Nanobody mutations against a DUF4142 domain-containing protein

The target was a DUF4142 domain-containing protein from an unclassified Dyadobacter.

Target sequence: MKIATYTLITIICLSSLSCTLNEPPVPPEIDKQFVRSASDLNLLCMRAGETALNRSTAPDLRRYAGESVAFANAMNRELIALGWQKRIPVKELSDAGTGKIDSLRAEPGESFDAAFMEMVVTAHYDLVAVYEMEVASGQDMSIRAWARTKLPIIRENLEKAILVKDSI

Starting nanobody, numbered sequentially along the chain: EVQLVESGGGLVQPGGSLRLSCTTSTSLSDLFIMGWYRQAPGKQRELVASIIRTGFTGYADSMKGRFTISRDNARNTVFLEMNNLTTEDTAVYYCNAKKFVRRGGSAEYWGQGTQVTVSS

In silico complex, binder last:
């Protein structure tokens, strides 16, 4: 008579106890806040520009809104790629940003274009500050170098946004 | 046209703490970045800490963990909390602010400075 009791003791590999060197480094908080803040502002500008393309009938504003969407999208694609390389996941538009878009969508037709341009100009002021902070105080050298490369065009886009706002 | 007024400097023993204040003549929402700089005798002015109007902060590497920058929008004031001070922290501390102007440029403003002396 045969009783086969198979207690298969799977060898639990404890070799992982020696693998602390394999843990990815935690991204510096300043660089993480840069990537996430810059992405949130890009998403805000993209959503605002898309809203303006649906709402504004002014040809110059519609052209600006299309350019703003394209620029913010291109910048956000670069931030997503950079964040991926540095283990900094980019998030969806913040609750604050969503609230701003909801307020913009609720604007009456006669005040929409001004509200849109105010939002975009304000977002560009914040973008310059976010990039200047990374350039001055960033700890990841490649993120810092990338921000330094982009800062002049962020400033140029702020200037353009101000000119468009003043023209309406 | 923006005035920055520092206060809270003084003499402190090594290991001590100080809180510097910078009060502005305008709303902090008009100042997209503010910071603290310091200048020791015979040295160049160096960044200590920065804060943007959305609250994001940055520090020079040598200040990490000892100094904290913060802002109070209701009081138009930016603070520098300095802990575990050493004689190497002896300097004049300056408040700095940048305001965007039309055409995408910026204007930079400095306070008069406040002396911090760390000695036994």

All structures and binding changes here were computed predictions, not experimental observations.

Mutant 1. With Gly58Asp/Arg103Phe, binding was predicted to be much poorer. In CDR2, Gly58 had grazed the target's Ile30, Met133 and Ser137, and in CDR3, Arg103 had brushed its Glu159. The mutant could not be placed reliably. A carboxylate may have fitted badly into that partly nonpolar spot, but the two mutations were not separated.

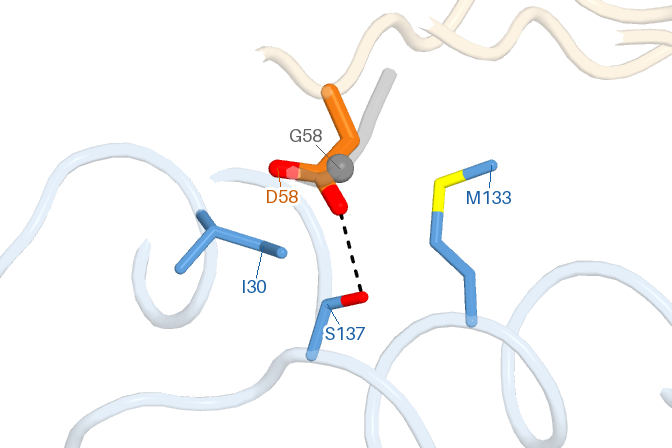
Gly58Asp near target Ile30, Met133 and Ser137, with the old side chain gray, the new one orange and target residues blue. Dashes in these pictures mark polar contacts in a single prediction; a bond that most other predictions lack is treated as absent in the text.

Mutant 2. For Phe56Val/Thr57Leu, predicted affinity fell sharply. The CDR2 ring of Phe56 had rested against target Ile30, Gln33, Phe34 and Met133, while Thr57 only skimmed Ile30 and Met133. No dependable binding orientation emerged, leaving it unclear which mutation did the damage.

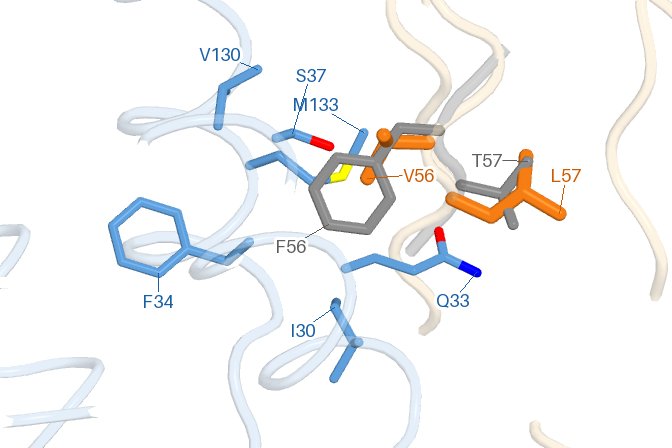
Phe56Val/Thr57Leu, overlaid on the earlier design's pose, with target Ile30, Gln33, Phe34, Ser37, Val130 and Met133.

Mutant 3. Calculations indicated that Lys98Arg in CDR3 was neutral toward complex formation. The longer arginine turned a marginal contact with target Glu132 into a salt bridge, and the backbone of binder Val101 gained a hydrogen bond to target Tyr125. Neither brought a net benefit, and Lys98 stayed.

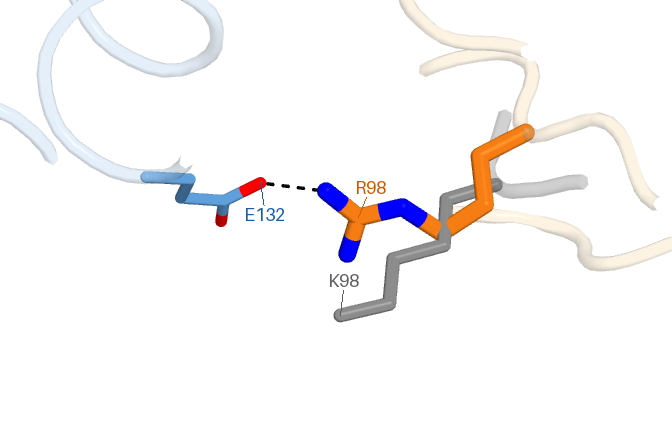
Lys98Arg beside target Glu132.

Mutant 4. Phe56Ser/Phe100Ile hurt predicted binding. Serine gave up the ring's contacts except for a light touch on target Met133. In CDR3, Ile100 kept target Tyr125 and Leu158 but lost Val128, and binder Arg102 lost its salt bridge to Asp166. New hydrogen bonds to target Ser137 and Gln139 apparently did not compensate.

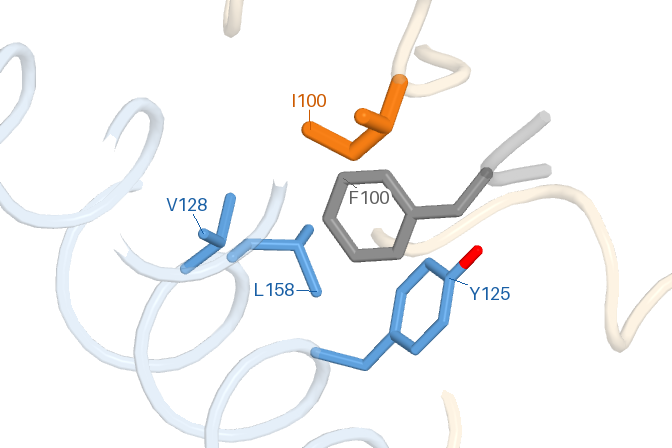
Phe100Ile with target Tyr125, Val128 and Leu158.

Mutant 5. Carrying Phe56Gly, the modelled complex appeared about as stable as the working design. Glycine only grazed target Met133, and the Arg102 salt bridge was again lost, but binder Leu47 and Ser50 picked up contacts with target Ser137. The ring thus seemed dispensable despite its broad footprint, though the mutation was not kept.

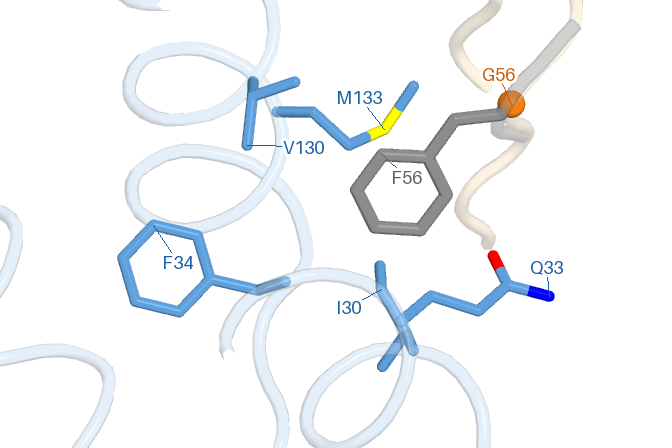
Phe56Gly with target Ile30, Gln33, Phe34, Val130 and Met133.

Mutant 6. With Tyr59Phe in CDR2, binding was expected to be better, and this became the working design. Tyrosine had just reached target Ser137, whereas phenylalanine made no persistent target contact. Elsewhere, binder Phe32 gained target Val128, and Phe100 traded Val128 for Glu159. The contacts offered no clear explanation, so removing the hydroxyl may have acted indirectly.

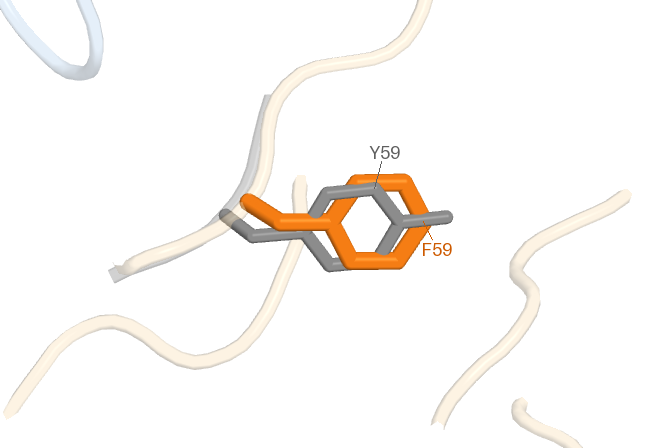
Tyr59Phe, with no target residue close enough to be drawn.

Mutant 7. For Phe32Tyr in CDR1, predicted affinity stayed level. Tyrosine still lay against target Val128, Ala129 and Glu132 and added a hydrogen bond to Glu132, but lost the contacts with Tyr125, including a backbone hydrogen bond. Binder Arg103 also formed a salt bridge with target Glu159. Gains and losses seemed to cancel, and Phe32 was retained.

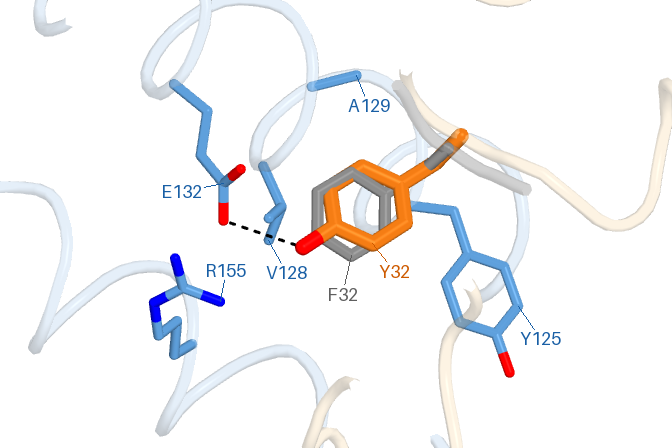
Phe32Tyr with target Tyr125, Val128, Ala129, Glu132 and Arg155.

Mutant 8. Calculations indicated that Phe56Gly/Phe59Tyr/Gly105Leu strongly disfavored complex formation, and no trustworthy pose was found. Only Phe56 had been in steady contact with the target. Yet this sequence was simply mutant 5 plus Gly105Leu, which implicated the leucine. CDR3 may have needed glycine's small size or backbone freedom there.

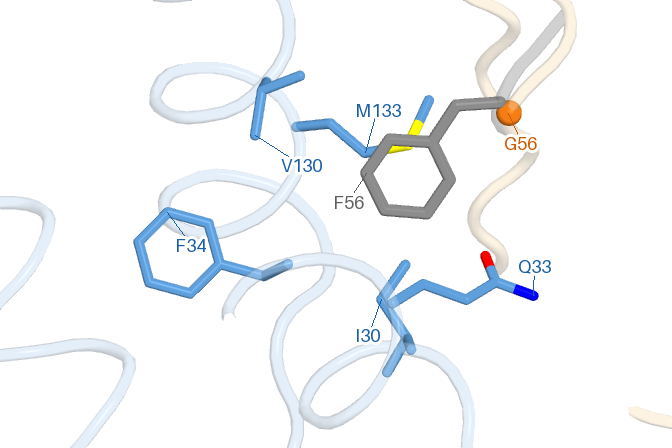
Phe56Gly with target Ile30, Gln33, Phe34, Val130 and Met133.

Mutant 9. Phe32Leu/Ile33Leu/Ile52Arg hurt predicted binding severely and left the pose uncertain. All three positions had touched one target helix: Phe32 along Tyr125 to Glu132, Ile33 at Met133, and Ile52 at Ala129 and Val130. A long, charged arginine plausibly suited that last nonpolar patch poorly, although the CDR1 mutations could also have contributed.

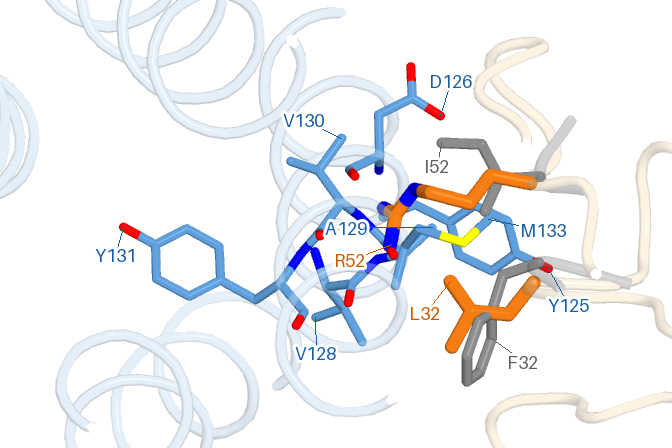
Ile52Arg and Phe32Leu, overlaid on the earlier design's pose, with target Tyr125, Asp126, Val128, Ala129, Val130, Tyr131 and Met133.

Mutant 10. Carrying Thr54Ser/Gly105Asp, the modelled complex appeared far less stable and had no well-defined arrangement. Thr54 in CDR2 had leaned on target Asp126, while Gly105 had no lasting contact. The result again suggested that position 105 disliked a side chain, but the loss of threonine's methyl group was not tested alone.

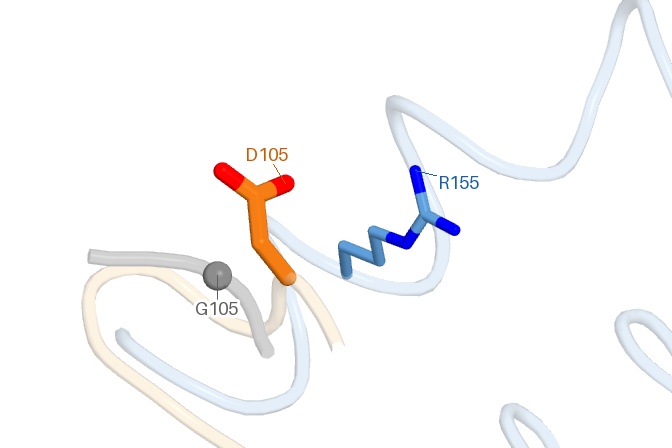
Gly105Asp near target Arg155.

Mutant 11. With Ile52Thr/Thr54Ile/Phe56Asn, binding was predicted to be much better, and all three were carried forward. Thr52 kept target Ala129 and Val130 and added Met133, while Ile54 extended from Asp126 onto Val130. Asn56 gave up Phe34 and Met133 but hydrogen-bonded to Ser37 and the backbone of Gln33. The backbone of binder Thr57 also bonded to Gln33. Together, the mutations seemed to pair close nonpolar contact on one helix with polar anchoring on another, outweighing contacts lost by binder Phe32 and Phe100.

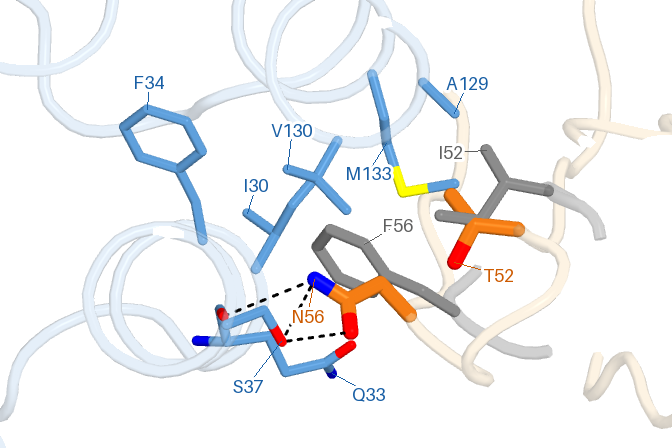
Phe56Asn and Ile52Thr with target Ile30, Gln33, Phe34, Ser37, Ala129, Val130 and Met133.

Mutant 12. For Phe32Tyr/Asn56Glu, predicted affinity dropped steeply. Tyr32 reached target Glu132 as in mutant 7. Glu56 kept the hydrogen bond to Ser37 but lost Val130 and the bond to the Gln33 backbone, probably because a carboxylate cannot donate one as an amide can. Phe32Tyr had been neutral in an earlier background, making glutamate the likelier cause.

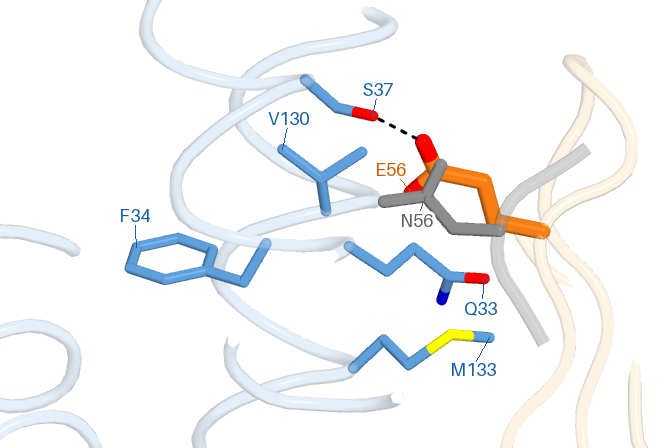
Asn56Glu with target Gln33, Phe34, Ser37, Val130 and Met133.

Mutant 13. Calculations indicated that Val101Ser in CDR3 left complex formation essentially unchanged. A glancing contact with target Tyr125 became a hydrogen bond from the binder's backbone, suggesting that the side chain mattered little. The working design was unchanged.

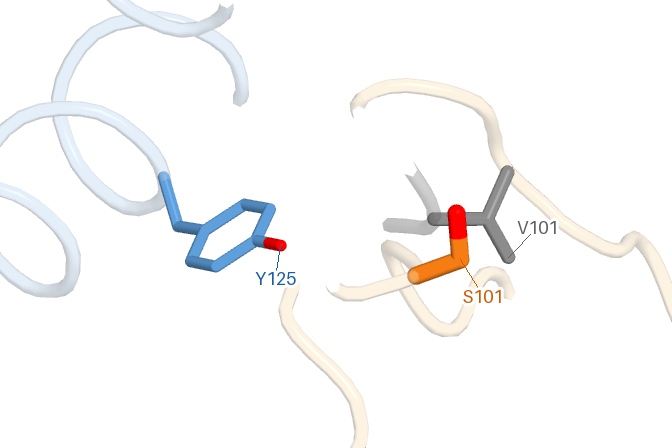
Val101Ser beside target Tyr125.

Mutant 14. Thr52Ser/Gly58Pro badly hurt predicted binding. Serine lost target Val130 and only skimmed Ala129 and Met133. Proline pressed against Ile30, Met133 and Ser137, which glycine had merely grazed, and binder Asn56 lost its bond to the Gln33 backbone. The missing methyl or a distorted CDR2 could each have been responsible.

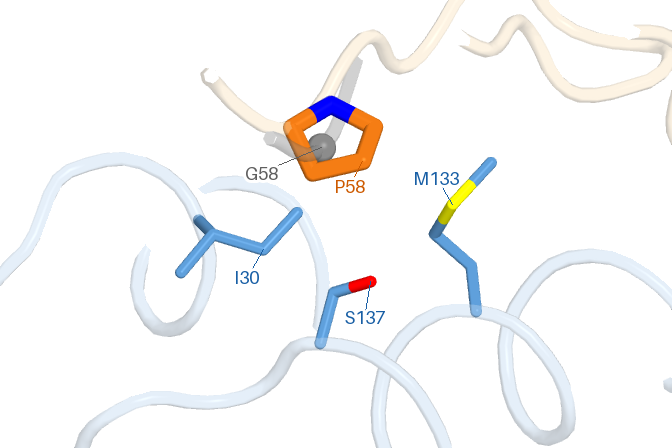
Gly58Pro with target Ile30, Met133 and Ser137.

Mutant 15. Carrying Phe100Arg/Val101Ser, the modelled complex appeared more stable, and both mutations were kept. Phe100 had lain against target Tyr125 and Val128. Arginine retained Tyr125 and added a salt bridge to Glu118 and a hydrogen bond to Thr122, despite the like charge of nearby Lys165. The backbone of binder Gly105 also bonded to Tyr125, which Ser101 only brushed. Since Val101Ser alone had been neutral, arginine probably supplied the gain.

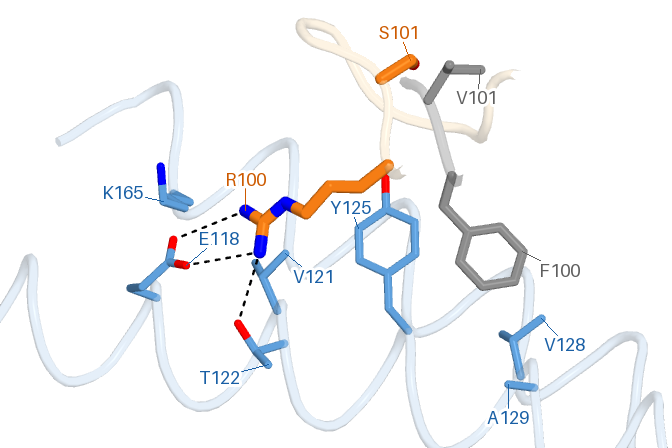
Phe100Arg/Val101Ser with target Glu118, Val121, Thr122, Tyr125, Val128, Ala129 and Lys165.

Mutant 15 was the best design overall, with a confidently modelled interface and much better predicted binding than the start. It carried Ile52Thr/Thr54Ile/Phe56Asn/Tyr59Phe/Phe100Arg/Val101Ser.

Final sequence: EVQLVESGGGLVQPGGSLRLSCTTSTSLSDLFIMGWYRQAPGKQRELVASITRIGNTGFADSMKGRFTISRDNARNTVFLEMNNLTTEDTAVYYCNAKKRSRRGGSAEYWGQGTQVTVSS

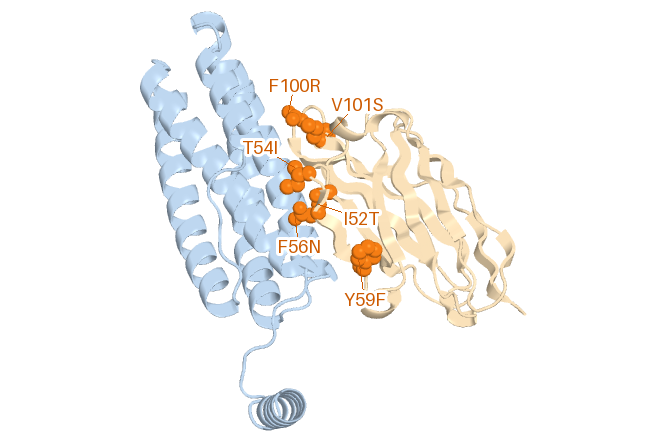
The whole final complex, with the target pale blue, the binder pale orange and side chains that differ from the start as orange spheres.

The predictions favored a binder that covered target Ala129, Val130 and Met133 with compact, branched side chains, here Thr52 and Ile54, and offered Gln33 and Ser37 a neutral amide at position 56. Around that core, positive residues met the target's acids: Arg53 with Asp126, Lys98 with Glu132, and Arg100 with Glu118. Binder Phe32, Arg100 and the Gly105 backbone engaged target Tyr125, and framework Asp61 bonded to Gln139. Phenylalanine was preferred to tyrosine at position 59 for unclear reasons.

The predictions argued against replacing Gly105 or putting an acid at position 56. Replacing Gly58, or placing arginine or serine at position 52, also looked risky, though these were seen only alongside other mutations. An extra hydrogen bond or salt bridge did not by itself ensure better predicted binding.